Client: The target is a 3-hydroxyacyl-CoA dehydrogenase C-terminal domain-containing protein from Alveolata: MGKTCSTSRDTPGFIANRILMPYINEAIFALYENVGTAEDIDKTMKLGTNVPMGPLTLADFVGLDTCLAIMNVLHNDLGDSKYRPCPLLVNYVNAGFLGRKSGRGFYEY

The starting binder is a nanobody, numbered sequentially along its chain: QVQLQESGGGLVQAGGSLRLSCAASGSVSSNFAMTWYRQAPGKQREWVATMLNGIIFIYASSVEGRFTLSRDNAKNTVYLQMNSLKPEDTAVYYCNLYQDDTEYWGQGTQVTVSS

Consultant: Every structure and outcome here comes from comparing computed models, not from measurement.

Client: The binder's Glu103, in CDR3, rests against target Phe61 and forms a salt bridge with target Arg100. If we mutate Glu103 to Asp, does predicted binding suffer?

Consultant: Yes, it is predicted to suffer. Asp keeps the salt bridge but loses target Phe61, and binder Asn31 and Tyr37 lose their hydrogen bonds to the target backbone. Glutamate's extra methylene probably lets it reach both partners. Glu103 stays.

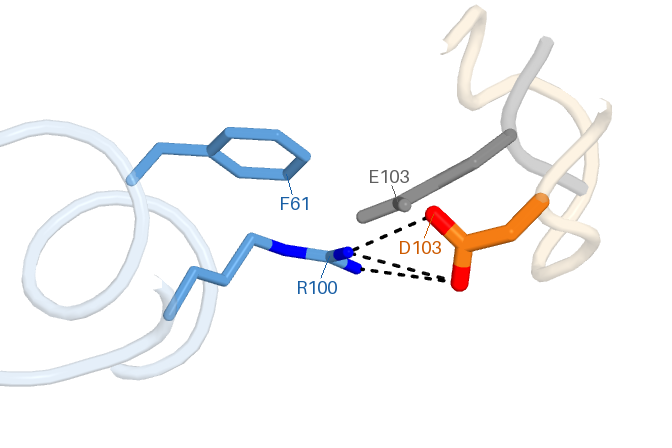
Glu103 to Asp beside target Phe61 and Arg100, with the old side chain gray, the new one orange and target residues blue. Each close-up shows one of several predicted models, with close polar atoms joined by dashes; a bond that most other predictions lack is treated as absent in the text.

Client: Binder Tyr98, also in CDR3, lies against target Pro52, Met53 and Phe61. Does Tyr98 to Asp help or hurt?

Consultant: It hurts badly in the prediction, which finds no reliable placement for the binder. A small charged group is probably a poor substitute for a ring covering nonpolar side chains.

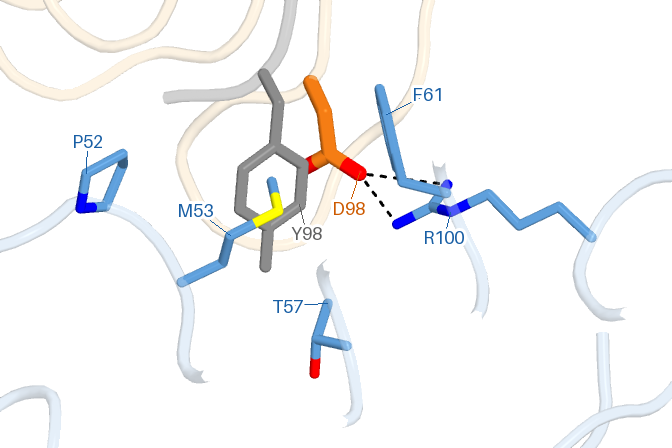
Tyr98 to Asp, with target Pro52, Met53, Thr57, Phe61 and Arg100.

Client: One variant combines Asn31 to Ser and Thr35 to Pro in CDR1 with Asn53 to Val and Phe57 to Leu in CDR2. Binder Asn31 touches target Val51 and Pro52 and hydrogen-bonds to the Val51 backbone; the others only graze the target. Does this make a better binder?

Consultant: No, a far worse one by prediction, with no trustworthy pose. Proline might disrupt the binder's strand, but no single mutation can be blamed.

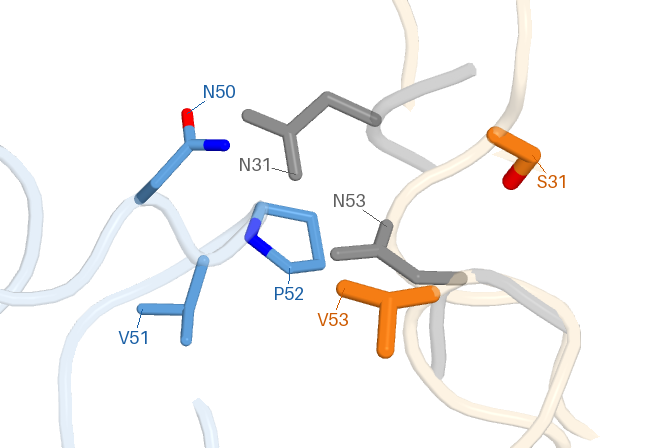
Asn31 to Ser and Asn53 to Val, laid onto the earlier pose, with target Asn50, Val51 and Pro52.

Client: If we mutate only Asn31 to Tyr, replacing that partner of target Val51 and Pro52, does predicted binding suffer?

Consultant: Yes, the predicted loss is large. Tyrosine keeps only target Pro52. Binder Tyr98 comes off that proline, and binder Tyr37 loses its hydrogen bond to target Phe61, so the bulky ring may nudge the interface out of place.

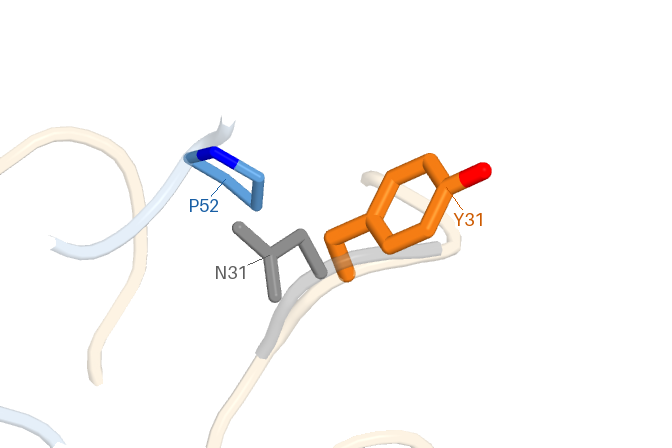
Asn31 to Tyr beside target Pro52, with the old binder laid onto the new pose.

Client: Take Asn31 to Met, Asn53 to Tyr, Ile58 to Val and Asp101 to Tyr. Binder Asn31 meets target Val51 and Pro52, which Asn53 only brushes; Ile58 sits on target Ala16 and Leu20, and Asp101 pairs with target Lys46. Does the set help or hurt?

Consultant: It hurts in the model, and the binder docks differently. Its Tyr53 meets target Leu20, Pro52 and Leu58, but its Met31 and Val58 make little contact, and its Tyr101 touches target Lys46 without a salt bridge. The losses may outweigh the new packing, though their effects can't be separated.

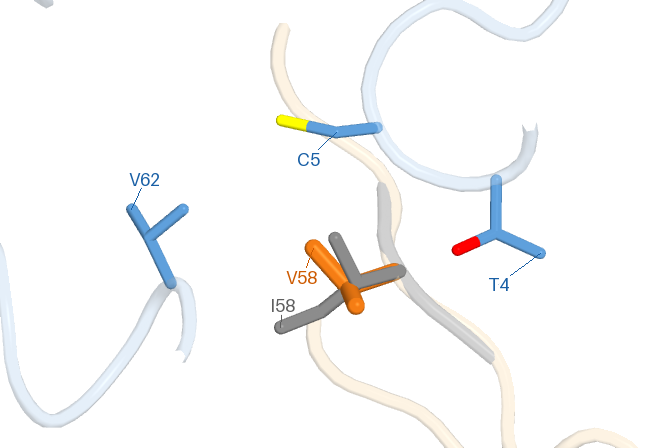
Ile58 to Val near target Thr4, Cys5 and Val62, with the old binder laid onto the new pose.

Client: Does Tyr98 to Ser, removing the ring that covers target Pro52, Met53 and Phe61, make a better binder?

Consultant: No, a much worse one is predicted, with no dependable pose. Serine is uncharged, which suggests that losing the ring is damaging even without aspartate's charge.

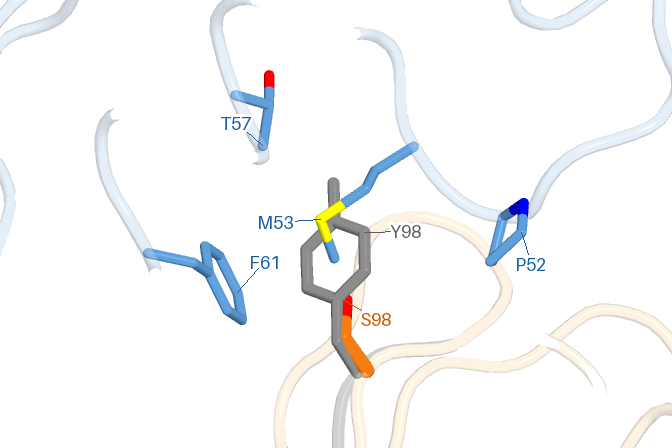
Tyr98 to Ser, with target Pro52, Met53, Thr57 and Phe61.

Client: If we mutate Tyr98 to His, over those same target residues, does predicted binding suffer?

Consultant: Yes, it is expected to suffer, though less than with Asp or Ser. Histidine still contacts target Met53 and Phe61, and trades packing against target Pro52 for a hydrogen bond to its backbone. A smaller, more polar ring seems only a partial substitute.

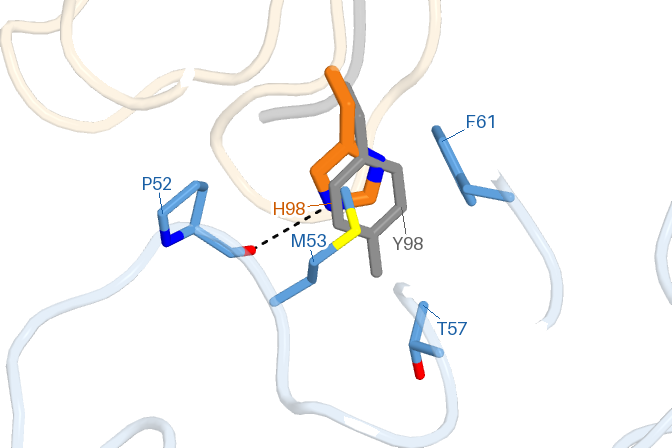
Tyr98 to His, with target Pro52, Met53, Thr57 and Phe61.

Client: Binder Leu52, in CDR2, just grazes target Pro52. Does Leu52 to Val help or hurt?

Consultant: It hurts predicted binding. Valine sits more closely against the proline, but binder Asn31 loses its hydrogen bond and binder Tyr59 leaves target Gly13. Branching next to the backbone may disturb how the loop sits.

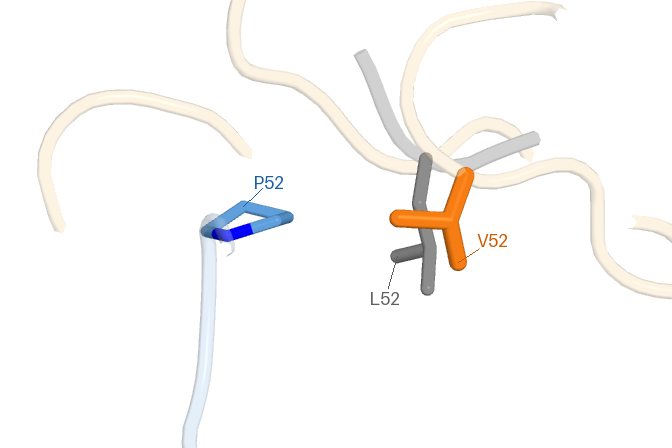
Leu52 to Val beside target Pro52.

Client: Does Asn31 to Leu, removing the amide that bonds to target Val51, make a better binder?

Consultant: No, it's predicted to be about the same. Leucine finds no lasting contact and the binder docks differently, so the asparagine may be dispensable, though the new pose clouds that reading. The starting sequence remains the best design so far.

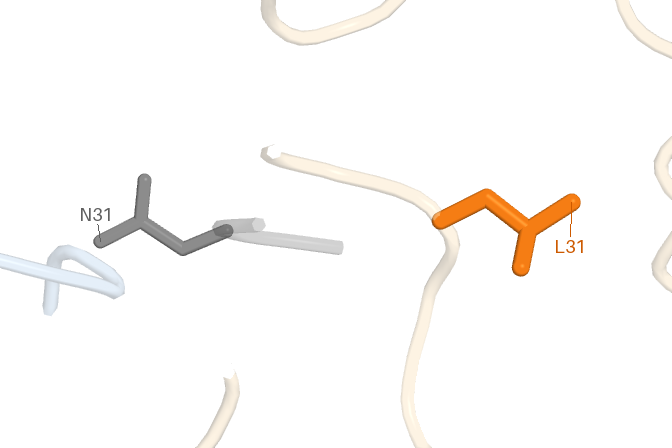
Asn31 to Leu, with the old binder laid onto the new pose and no target residue close enough to draw.

Client: Binder Phe32, in CDR1, only brushes target Pro52. If we mutate Phe32 to Ile, does predicted binding suffer?

Consultant: No, predicted binding actually improves. Isoleucine itself hardly meets the proline, but binder Asn53 now packs there and binder Trp105 reaches target Arg100, while binder Asn31 lets go of target Val51. The benefit looks indirect, perhaps from the loops settling around a smaller side chain. This becomes the best design so far.

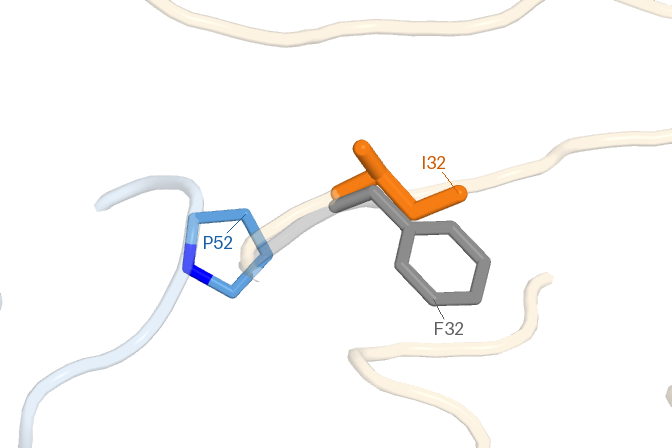
Phe32 to Ile beside target Pro52.

Client: With Ile32 carried forward, binder Glu103 lies against target Phe61 and Arg100 and keeps its salt bridge. Does Glu103 to Asp help or hurt here?

Consultant: It hurts again in the model. Aspartate retains only the salt bridge, and the pose shifts. Binder Ala33 and Leu52 reach target Phe61, but binder Tyr37 loses its hydrogen bond there. Length appears to matter along with charge.

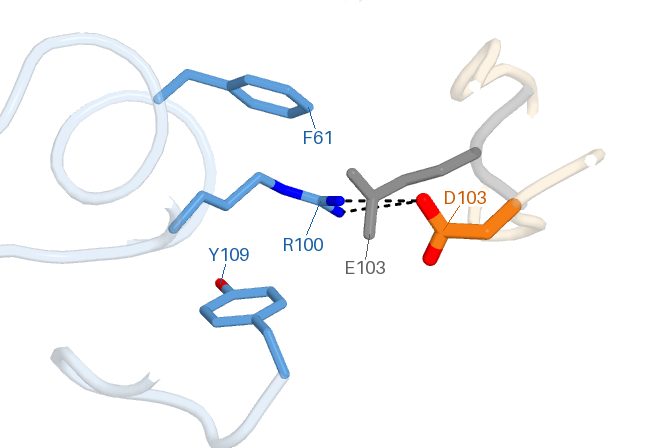
Glu103 to Asp, with target Phe61, Arg100 and Tyr109.

Client: Binder Ile55, in CDR2, has no consistent contact with the target. Does Ile55 to Ala make a better binder?

Consultant: No, the prediction is essentially unchanged. Alanine makes no lasting contact either, so this side chain probably contributes little to the interface. The mutation isn't kept.

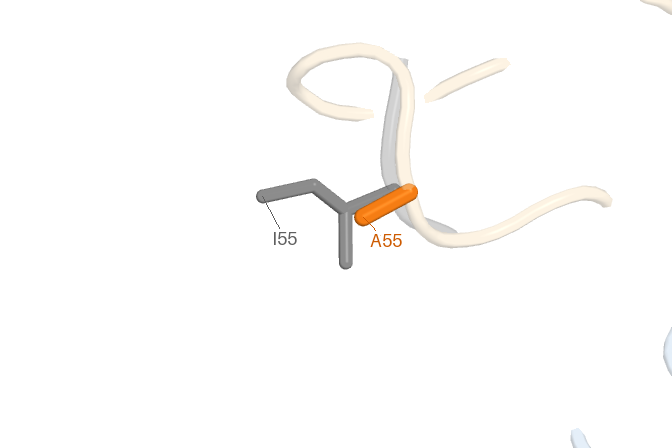
Ile55 to Ala, with no target residue close enough to draw.

Client: Binder Leu52 now rests on target Pro52. If we mutate Leu52 to Thr, does predicted binding suffer?

Consultant: Yes, it is predicted to weaken. Threonine only skims the proline. Like valine, it is shorter than leucine and branches near the backbone, a shape that seems to fit poorly here.

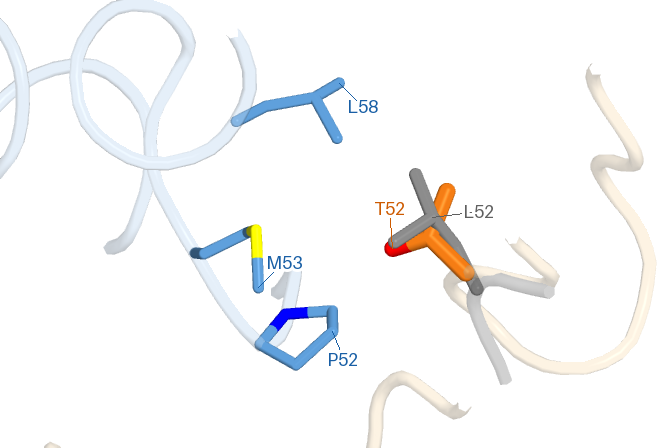
Leu52 to Thr, with target Pro52, Met53 and Leu58.

Client: Binder Met34, in CDR1, makes no stable target contact. Does Met34 to Val help or hurt?

Consultant: It helps, by prediction. Valine also stays clear of the target, but binder Glu64 gains a hydrogen bond to target Thr11 and contact with target Gly13, while binder Tyr59 loses its backbone bond to target Asn17. This position usually faces a nanobody's core, so internal repacking may be responsible. Val34 joins Ile32 in the best design so far.

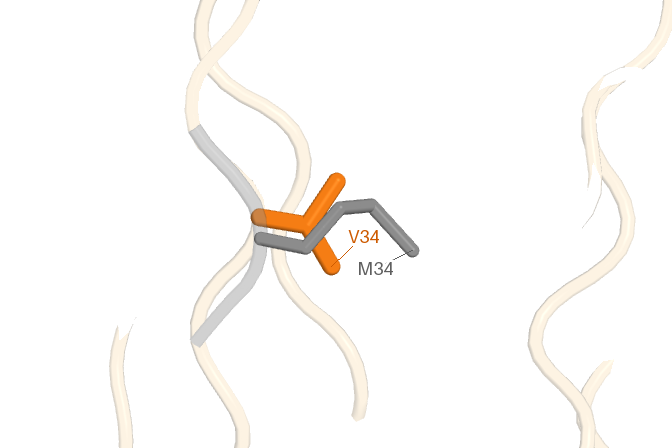
Met34 to Val, with no target residue near enough to show.

Client: Binder Tyr98 now covers target Pro52, Met53, Thr57 and Phe61. Does Tyr98 to Ile make a better binder?

Consultant: No, a far worse one in the model. Isoleucine keeps only target Met53 and Phe61, and binder Leu52 and Glu103 lose packing too. Being hydrophobic is apparently not enough; the patch seems to need a broad, flat ring.

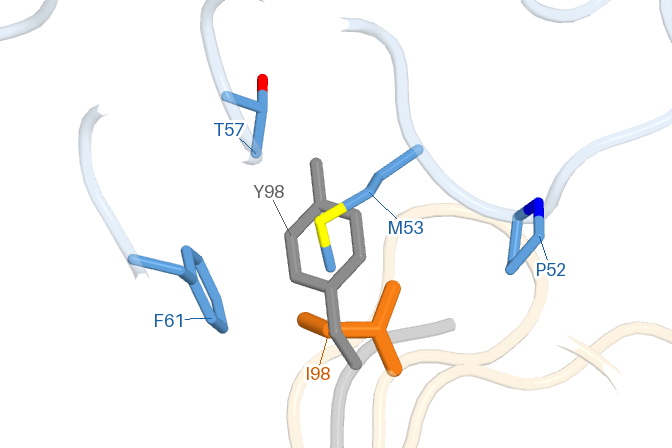
Tyr98 to Ile, with target Pro52, Met53, Thr57 and Phe61.

Client: Consider Ile32 to Asp, Asn53 to Arg, Tyr98 to Ile and Glu103 to Asp. Binder Ile32 grazes target Pro52, Asn53 touches it and bonds to the backbone of target Asn50, and Tyr98 and Glu103 share target Phe61. With all four, does predicted binding suffer?

Consultant: Yes, it is predicted to suffer severely, and no credible pose emerges. The mutations at binder positions 98 and 103 are each unfavorable alone and probably contribute; the other two can't be judged separately.

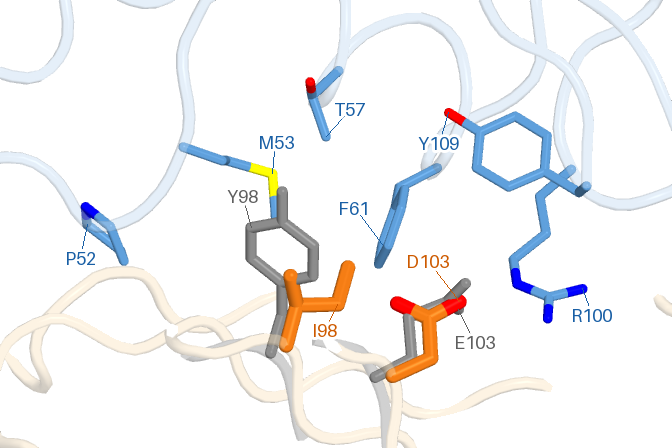
Tyr98 to Ile and Glu103 to Asp, laid onto the earlier pose, with target Pro52, Met53, Phe61 and Arg100.

Client: Another variant has Ala33 to Ser, Leu52 to Ile, Phe57 to Met and Asp101 to Asn. Binder Ala33 and Leu52 contact target Pro52, Phe57 skims target Ala16, and Asp101 pairs with target Lys46. Does it help or hurt?

Consultant: It hurts computed binding. Binder Ile52 holds the proline, but binder Ser33 and Asn53 loosen from it, and Met57 remains peripheral. Binder Asn101 offers target Lys46 a hydrogen bond in place of the salt bridge. Looser packing or the lost charge could each contribute.

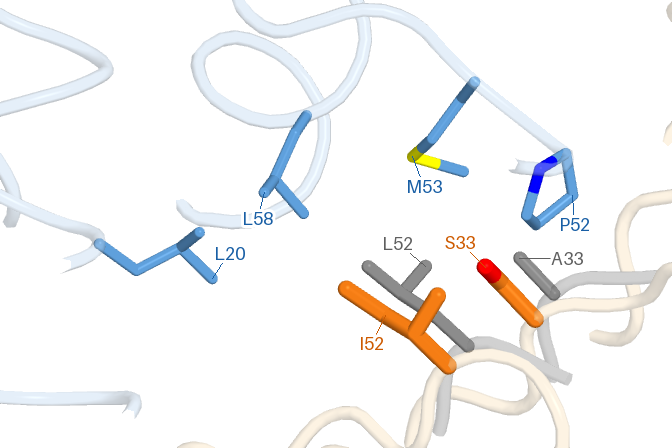
Leu52 to Ile and Ala33 to Ser, with target Leu20, Pro52, Met53 and Leu58.

Client: Take Asn31 to Val, Ile32 to Tyr, Phe57 to Val and Tyr98 to Val. Binder Asn31 touches target Pro52, Tyr98 covers its usual patch, and the other two make glancing contacts. Does this make a better binder?

Consultant: No, a much worse one is expected. Binder Val31 keeps the proline, and Tyr32 and Val57 stay marginal, but Val98 loses target Pro52 and Thr57. That echoes isoleucine at this position, so the missing ring is a likely contributor, though it isn't isolated here.

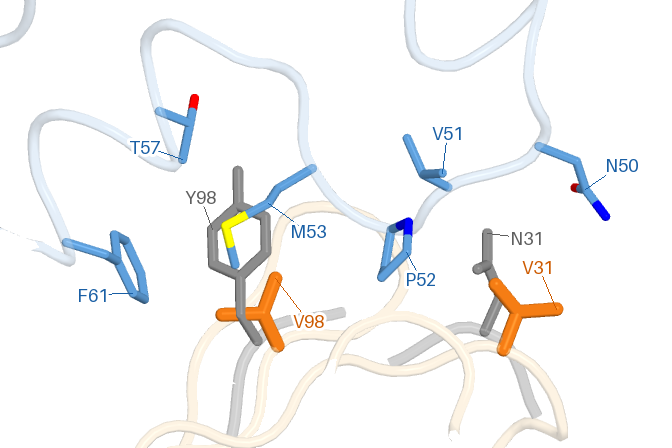
Tyr98 to Val and Asn31 to Val, with target Val51, Pro52, Met53, Thr57 and Phe61.

Client: Consider Gly54 to Glu, Phe57 to Val and Tyr59 to His in CDR2, with Asn96 to Val in CDR3. Binder Gly54 has no regular contact; Phe57 only brushes target Ala16, Tyr59 target Gly13 and Asn17, and Asn96 target Phe61 and Arg100. With these mutations, does predicted binding suffer?

Consultant: No, it is actually predicted to improve, and all four are kept. The backbone of binder His59 hydrogen-bonds to target Asn17, while the other new residues touch little or nothing. Binder Thr50, Leu52 and Ile56 gain packing against target Leu58, Met53 and Leu20 respectively, as binder Leu52 and Asn53 leave target Pro52. Smaller side chains may let CDR2 settle onto this nonpolar surface, but no single mutation can take the credit.

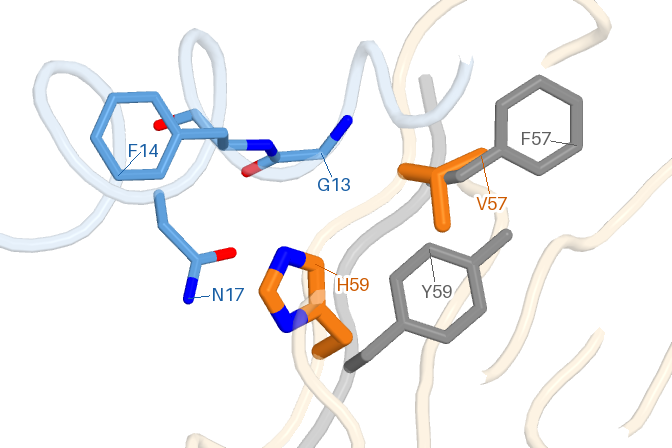
Tyr59 to His and Phe57 to Val, with target Gly13, Phe14 and Asn17.

Client: Which design is best overall?

Consultant: That variant, which is predicted to bind far better than the start. It carries Phe32 to Ile, Met34 to Val, Gly54 to Glu, Phe57 to Val, Tyr59 to His and Asn96 to Val, and its interface is modelled with confidence: QVQLQESGGGLVQAGGSLRLSCAASGSVSSNIAVTWYRQAPGKQREWVATMLNEIIVIHASSVEGRFTLSRDNAKNTVYLQMNSLKPEDTAVYYCVLYQDDTEYWGQGTQVTVSS

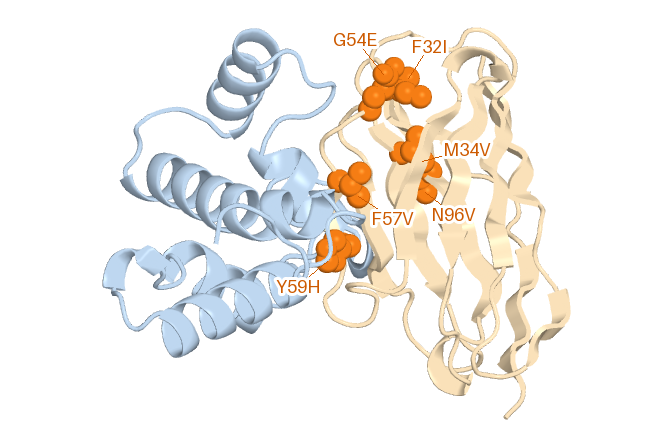
The final complex, with the target pale blue, the binder pale orange and side chains that differ from the start as orange spheres.

Client: What does this target want from a binder?

Consultant: The predictions favor a large aromatic ring at binder position 98, with tyrosine covering target Pro52, Met53, Thr57 and Phe61. They favor glutamate at 103, long enough to touch target Phe61 while pairing with target Arg100. Binder Asp101 pairs with target Lys46, though it is never mutated alone.

Around these, the models place binder Thr50, Leu52, Ile56 and Ile58 across the nonpolar surface of target Leu20, Met53 and Leu58, with binder Asn31 and Ala33 against target Pro52. From the framework, Tyr37 bonds to the backbone of target Phe61, and Trp47 covers target Val62 and Thr66.

The predicted gains come from mostly smaller side chains at positions with little direct contact, such as binder Ile32 and Val34. On the binder, the predictions argue against tyrosine at 31, valine or threonine at 52, a shorter acid at 103 and, above all, losing the ring at 98.